# Side-chain changes in a minibinder against a Bacillota thiazole biosynthesis protein

The target was a Bacillota protein annotated for 4-methyl-5(β-hydroxyethyl)-thiazole monophosphate biosynthesis, or possibly one domain of it. The site spanned helices and adjoining loops, with hydrophobic side chains lying among charged ones.

Target sequence: MAKVLAFLADGLEDVEALAVIDLLRRARVETTTVSIKDDNLVTTSHGVMLHADKKFDEINFDEYDVLFLPGGGVGTENLFNCEKLKEKILEFDKAGKTLAAICAAPSVFGRMGLLKGKKATCYPGFEEQLLGATPTGERVVTDGNYITSKGMGTAIDLGLELIKVLVSEEKSEEIAKQVQYK

The starting design was a 66-residue minibinder that met this surface with two helices.

Starting sequence: DEEKLEEALELAAERVEVITDYFAEEFEKLAENGSSPEAYKELLEMFLYQSRSVTIVVFRVYGFNV

Modelled complex:
């Protein structure tokens, strides 16, 4: 079974993070939340305090198959400014592992120059930050090992796409019905 | 080793080229709009930060101590 890392920074978008984590865990996909701070406590863009499962330095990255970035304006900048995280993003990219992001967070991949020649989506207004990509405006875009989504209103779509890619289309449809999305 | 260095240089150059292409276009927009020296300095700082960051990240992933 694939294993997922969800990275939490101060200023992350609450629902984007939690909806994706919730859906993955319903599908029995091991999902570990990781604080990029030297503190497990992370404050969301809307003032919710979250306790991450682990801190960055506690992760054995070889055990994981997916790197997921929740959005949020401030959260995205905090993720981009974390050089250790960007090193792991590049390692996942070189290994062909899955890289997922939503809202403003696809711009982390774009600003690292990793989306050249790929289709991607993001929160409206961030398209120029997807350097070298073709921004589609779709709710969820899968192109190779990259999966991107628009924002809070498409967070469930992203979680269901991840379940489809990591487990099966049948499991994704089952979870969608279970959570009353379909 | 020499093969790792060549690979790191090639990947870093490729990533920096993507960044350079974007910022070159942004500098042209500033010039067309008659922007202030402060706007030029800010854009330059962003370009230097992103280019330096990706170069360092690439070299570290290839095992170089930079």
């Amino acid at each position: 079974m694939a294993k997922v890392l969800a990275f939490l920074a101060d200023g992350l978008e609450d629902v984007e993070a939690l909806a994706v984590i919730d859906l993955l865990r319903r599908a029995r996909v091991e999902t570990t939340t990781v604080s990029i701070k030297d503190d497990n406590l992370v404050t969301t863009s809307h003032g919710v305090m979250l306790h991450a499962d682990k801190k960055f330095d506690e992760i054995n990255f070889d055990e994981y198959d997916v790197l997921f970035l929740p959005g949020g304006g401030v959260g995205t900048e905090n993720l981009f400014n974390c050089e250790k995280l960007k090193e792991k993003i590049l390692e996942f990219d070189k290994a062909g592992k899955t890289l997922a992001a939503i809202c403003a967070a696809p711009s982390v991949f774009g600003r690292m120059g990793l989306l050249k020649g790929k289709k991607a989506t993001c929160y409206p207004g961030f398209e120029e930050q997807l350097l070298g990509a073709t921004p589609t405006g779709e709710r969820v875009v899968t192109d190779g090992n990259y999966i991107t989504s628009k924002g809070m209103g498409t967070a469930i779509d992203l979680g269901l796409e991840l379940i489809k890619v990591l487990v099966s289309e049948e499991k994704s449809e089952e979870i969608a019905k279970q959570v009353q999305y379909k | 080793d020499e093969e790792k260095l060549e690979e790191a240089l090639e990947l870093a150059a490729e990533r920096v080229e993507v960044i350079t292409d974007y910022f070159a276009e942004e500098f042209e927009k500033l010039a067309e709009n008659g922007s202030s020296p402060e706007a030029y300095k800010e854009l330059l700082e962003m370009f230097l930060y992103q280019s330096r960051s990706v170069t360092i990240v690439v070299f570290r992933v290839y095992g170089f101590n930079v």

Nothing was measured experimentally, so all structures and binding effects are computational predictions. Each step mutated the running best and was compared with it.

## Helix 1 and the target's loops

Step 1 put phenylalanine in place of Arg15 and tyrosine in place of Lys29, both on binder helix 1, and was predicted to diminish binding greatly. Arg15 had hydrogen-bonded to the backbone of target Gly113, and Lys29 had formed a salt bridge with target Glu128. The variant could not be placed reliably on the target. Losing those polar links may have mattered, but the mutations' effects could not be separated. The starting design was kept.

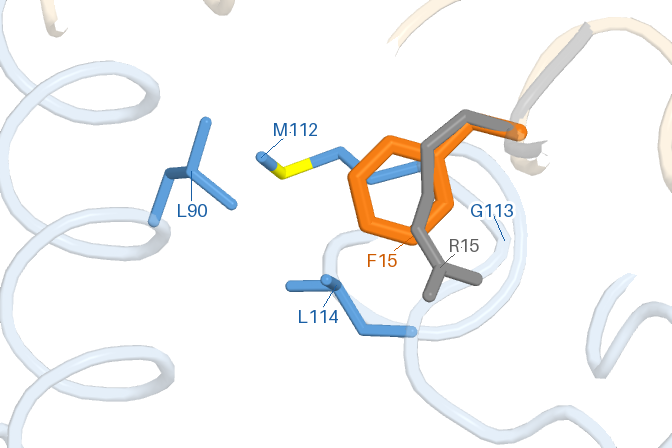
Phenylalanine (orange) in place of binder Arg15 (gray), with target Leu90, Met112, Gly113 and Leu114 in blue. These views use one predicted model apiece and draw its polar contacts as dashes; the discussion ignores those that don't recur across predictions.

Step 2, histidine in place of Tyr22 on helix 1 and alanine in place of Leu43 on helix 2, gave a better predicted binder and a new running best. Tyr22 had rested against target Glu128 and Leu131, whereas the smaller histidine touched only Leu131. Position 43 had no consistent target contact before or after. The contacts did not explain the gain, which belonged to the pair.

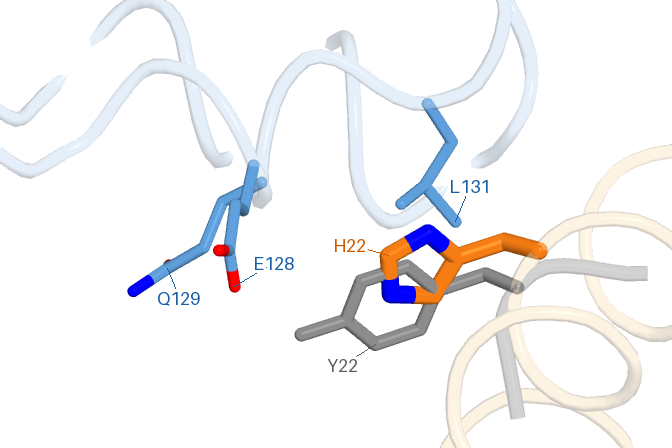
Histidine in place of binder Tyr22, with target Glu128, Gln129 and Leu131.

In step 3, phenylalanine in place of His22 left the design far less likely to bind, by the model, and was dropped. Histidine's contact with target Leu131 gave way to an uncertain binding arrangement. Phenylalanine lacks the polar atoms of both histidine and tyrosine, suggesting that this position needed some polarity.

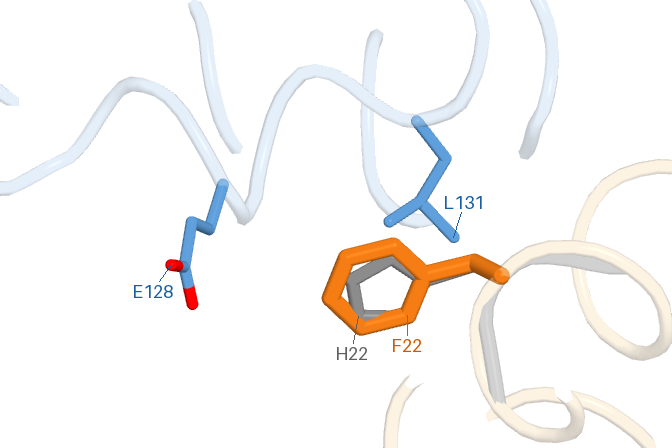
Phenylalanine in place of binder His22, with target Glu128 and Leu131.

## Helix 2 at target Phe80

Step 4 introduced leucine in place of Gln50 and was predicted to boost binding greatly. In the running best, the glutamine had leaned on target Arg111. Leucine reached both Arg111 and Phe80, while binder Val54 gained contact with target Met112. A nonpolar side chain probably fitted better against the aromatic ring and the arginine's hydrocarbon stem. Leu50 was carried forward.

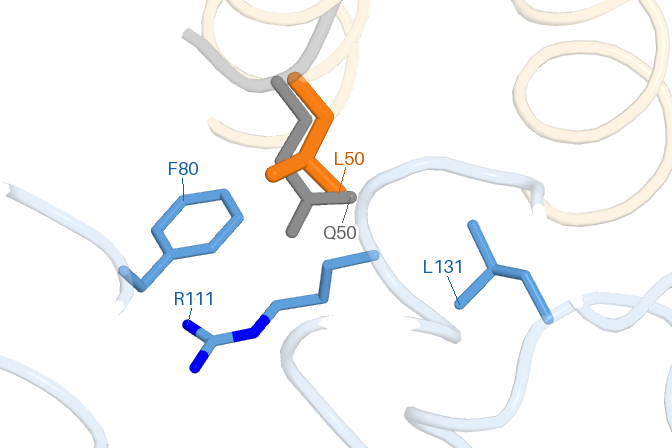
Leucine in place of binder Gln50, with target Phe80, Arg111 and Leu131.

## The target's Gly113 loop and Lys94

Step 5 combined leucine in place of Arg15 with asparagine in place of His22, and predicted binding was essentially unchanged. Leu15 traded the backbone hydrogen bond to target Gly113 for packing against Gly113 and Leu114, and Asn22 still touched target Leu131. Binder Glu26 also no longer lay near the like-charged target Glu128. Gains and losses may have cancelled, and neither mutation was kept.

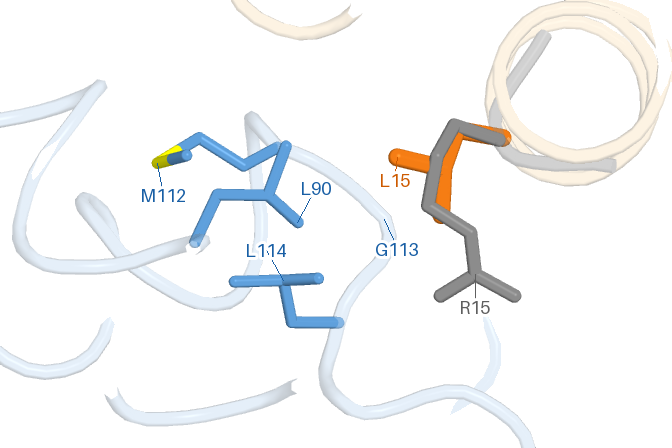
Leucine in place of binder Arg15, with target Leu90, Met112, Gly113 and Leu114.

Tryptophan in place of Tyr62, late in helix 2, made step 6 a poorer predicted binder. Tyrosine had hydrogen-bonded to target Lys94, whereas tryptophan merely lay against it. The likely cost was the hydroxyl, which can accept a hydrogen bond from lysine. Tyr62 stayed.

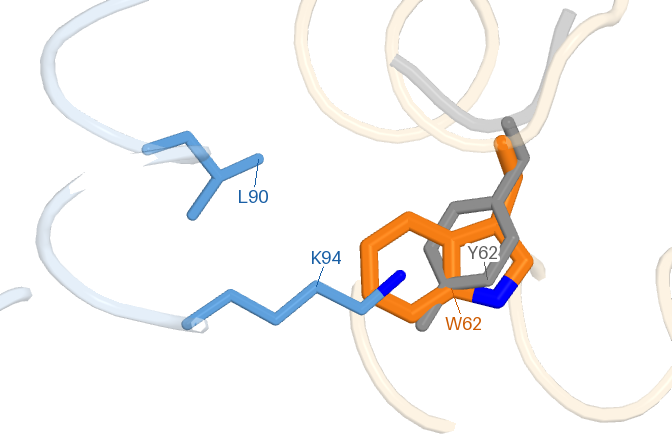
Tryptophan in place of binder Tyr62, with target Leu90 and Lys94.

Step 7, lysine in place of Arg15, was predicted to boost binding and became the running best. The hydrogen bond to the target's Gly113 backbone was replaced by packing against Leu114. Lysine keeps the positive charge on a slimmer, flexible chain, which may have settled more easily against the leucine.

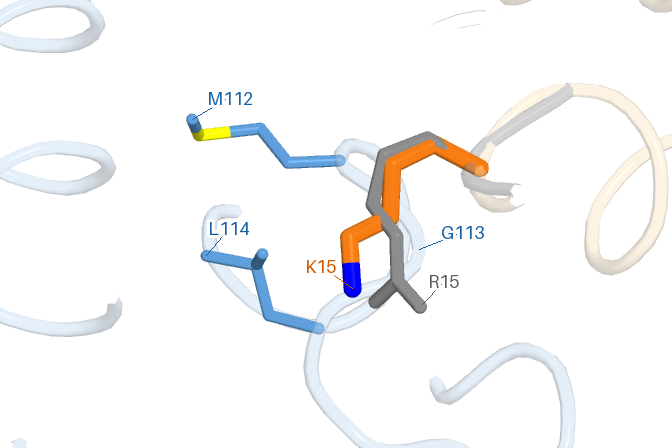
Lysine in place of binder Arg15, with target Met112, Gly113 and Leu114.

## Around target Leu90, Met112 and Leu131

Step 8 placed phenylalanine in place of Leu11 on helix 1 and aspartate in place of Val57 on helix 2, giving a much poorer predicted binder that was discarded. Both original residues had touched target Leu90, and Val57 had also met Lys86 and Glu87. No dependable complex emerged. Added bulk, a charge beside Leu90, or both could have been responsible.

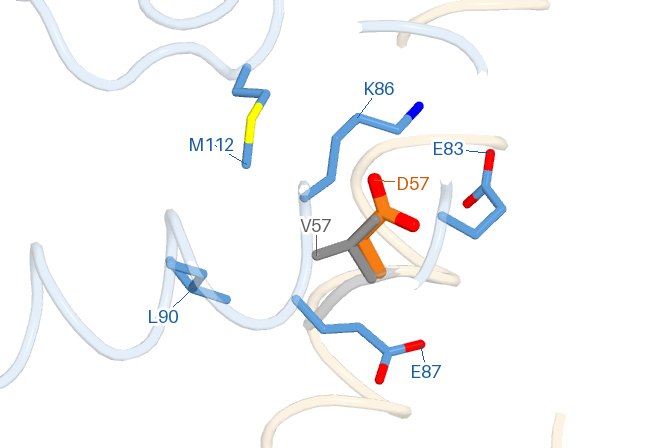
Aspartate in place of binder Val57, overlaid on the earlier design's pose, with target Glu83, Lys86, Glu87 and Leu90.

In step 9, asparagine in place of Ile19 on helix 1 and aspartate in place of Tyr62 were together predicted to diminish binding sharply. Ile19 had rested on target Leu131, and Tyr62 had bonded to target Lys94. The variant had no clear binding mode and was set aside. Both mutations removed nonpolar surface, a plausible cause, though neither was tested alone.

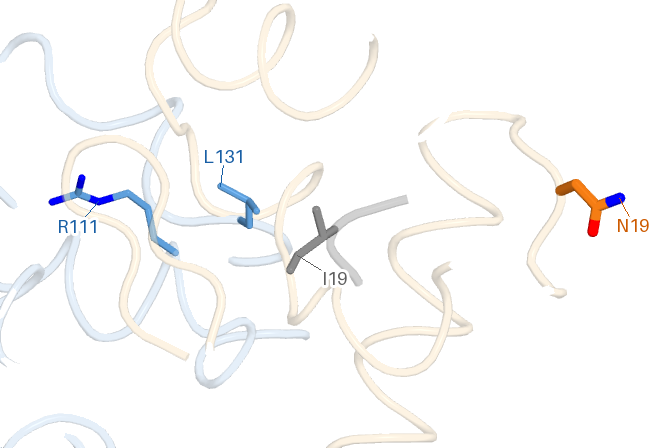
Asparagine in place of binder Ile19, overlaid on the earlier design's pose, with target Arg111 and Leu131.

With tyrosine in place of Val54 on helix 2, the step 10 design was far less likely to bind, by the model. Valine had sat against target Met112, but the variant found no convincing position. The large ring probably did not fit the space, and Val54 was retained.

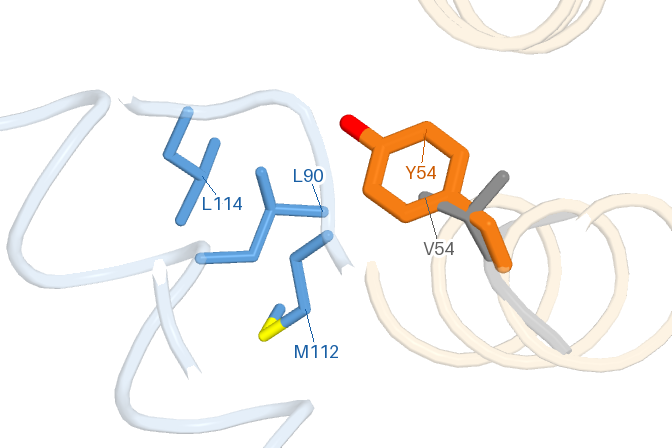
Tyrosine in place of binder Val54, with target Leu90, Met112 and Leu114.

Step 11, glutamine in place of Lys15, produced a far poorer predicted binder. Where lysine had packed against target Leu114, glutamine only grazed Met112, Gly113 and Leu114. Its shorter hydrocarbon stretch and amide tip may have offered too little packing surface, so the running best kept lysine.

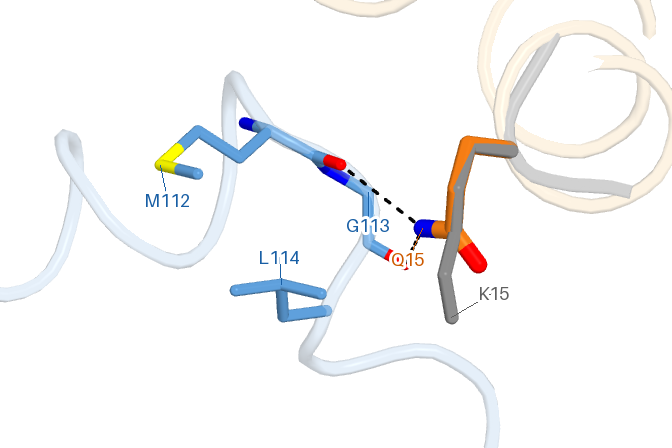
Glutamine in place of binder Lys15, with target Met112, Gly113 and Leu114.

Step 12 paired tyrosine in place of Leu50 with aspartate in place of Val57 and was predicted to diminish binding greatly. Tyr50 kept contact with target Arg111 but exchanged Phe80 for Leu131. Asp57 formed a salt bridge with target Lys86, yet approached the like-charged Glu83 and lost Glu87 and Leu90. Binder Leu11 and Val58 also lost target Leu90, and binder Val61 lost target Lys94. The salt bridge apparently could not offset the pair's wider disruption, and neither mutation was adopted.

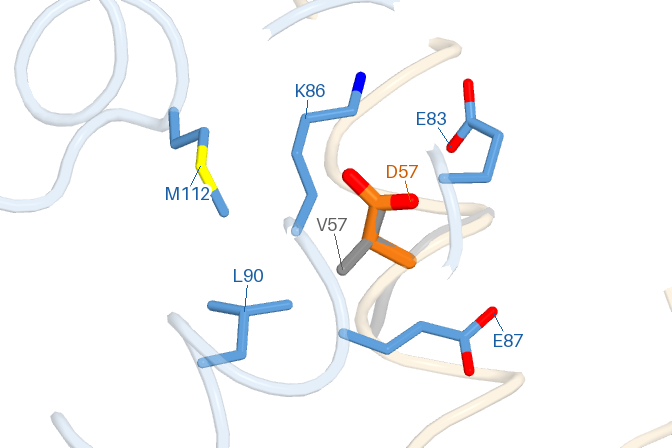
Aspartate in place of binder Val57, with target Glu83, Lys86, Glu87 and Leu90.

Tryptophan in place of Ile19, in step 13, made binding much less likely, by the model, and was rejected. Isoleucine had contacted target Leu131, whereas the variant's placement was unresolved. Since tryptophan is also hydrophobic, size or shape was the more probable problem.

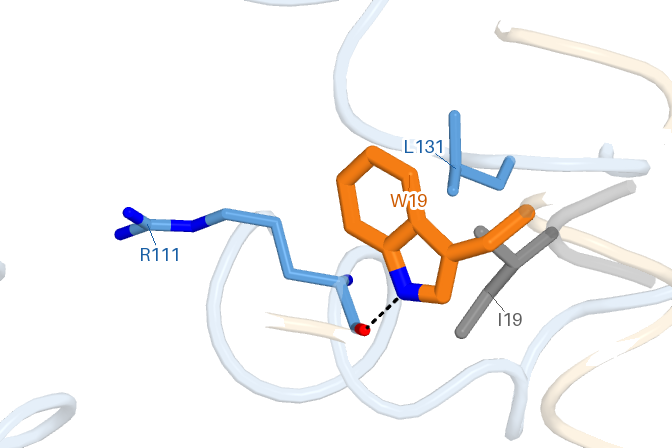
Tryptophan in place of binder Ile19, with target Arg111 and Leu131.

## The target backbone around Gly113

Step 14 put histidine in place of Val18 on helix 1 and yielded a poorer predicted binder. Valine had nestled among target Gly113, Lys116 and Leu131. Histidine hydrogen-bonded to the Gly113 backbone and kept Lys116 but lost Leu131, while binder Val61 lost target Lys94. The new bond seemed worth less than the packing, and Val18 stayed.

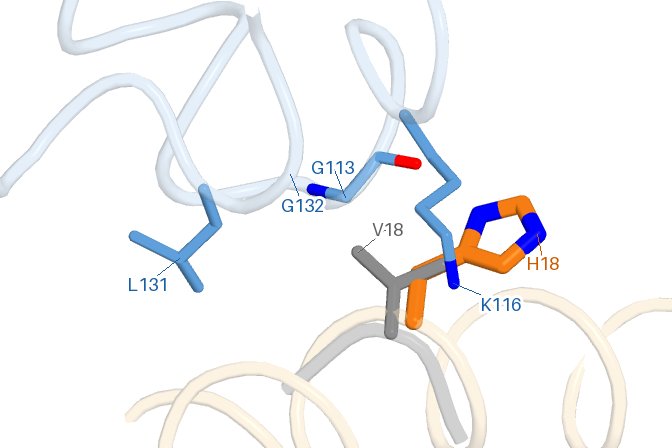
Histidine in place of binder Val18, with target Gly113, Lys116, Leu131 and Gly132.

In step 15, histidine in place of Lys15 was predicted to diminish binding and was not retained. Histidine preserved lysine's contact with target Leu114 and added hydrogen bonds to the backbone of Met112 and Gly113. These contacts did not account for the decline.

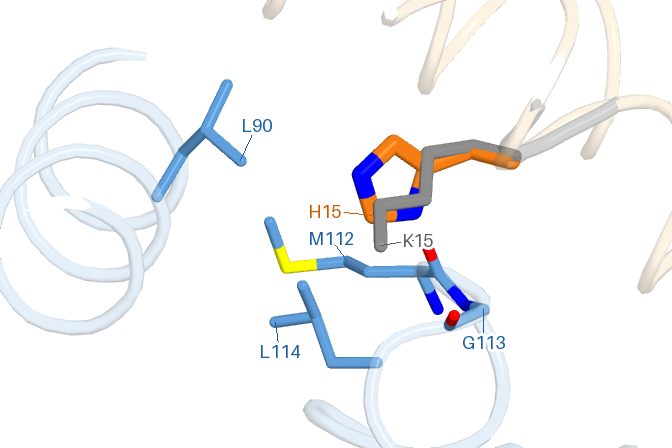
Histidine in place of binder Lys15, with target Leu90, Met112, Gly113 and Leu114.

## The target helix from Glu87 to Lys94

Step 16, arginine in place of Val61 on helix 2, gave a far poorer predicted binder and was dropped. Valine had fitted against target Glu87, Leu90, Glu91 and Lys94. Although the glutamates offered possible charge partners, no trustworthy complex was obtained with arginine. The spot probably suited a compact nonpolar group.

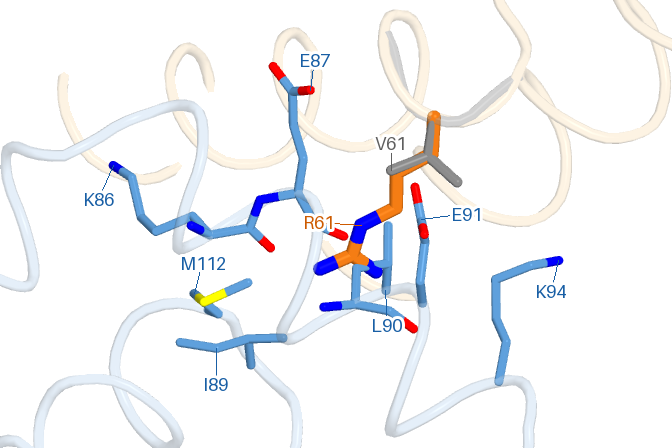
Arginine in place of binder Val61, overlaid on the earlier design's pose, with target Glu87, Leu90, Glu91 and Lys94.

## The whole interface

The best design came from step 7 and carried Lys15, His22, Ala43 and Leu50. It was a far better predicted binder than the start, with a confidently modelled interface.

Final sequence: DEEKLEEALELAAEKVEVITDHFAEEFEKLAENGSSPEAYKEALEMFLYLSRSVTIVVFRVYGFNV

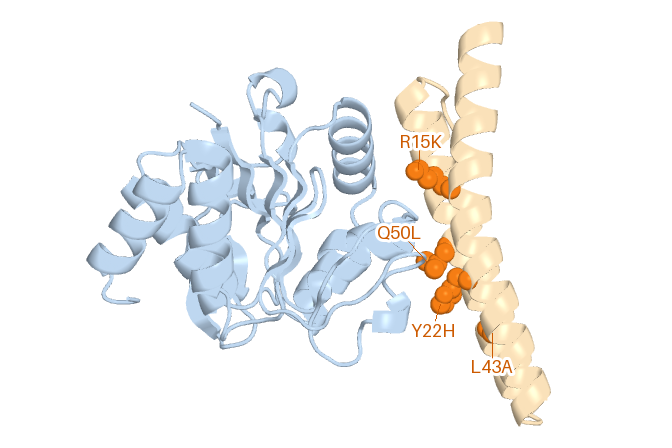
The final complex, with the target pale blue, the binder pale orange and side chains that differ from the start as orange spheres.

The predictions favored an interface built on aliphatic binder residues: Leu50 against target Phe80 and Arg111, Val54 against Met112, Val18 and Ile19 against Leu131, and Leu11, Val57, Val58 and Val61 around Leu90. They also favored lysine at binder position 15 against target Leu114, a side chain with some polarity, such as histidine, at 22, and tyrosine at 62 bonded to target Lys94. Binder Tyr49 and Ser53 hydrogen-bonded to target Asn81 and Lys86, respectively, but were never varied.

The predictions disfavored large rings at binder positions 19 and 54, phenylalanine at 22, histidine at 18, glutamine or histidine at 15, arginine at 61 and tryptophan at 62. Aspartate at 57 was also suspect, though it appeared only in paired mutations. Overall, they favored preserving close nonpolar packing over adding polar contacts at its expense.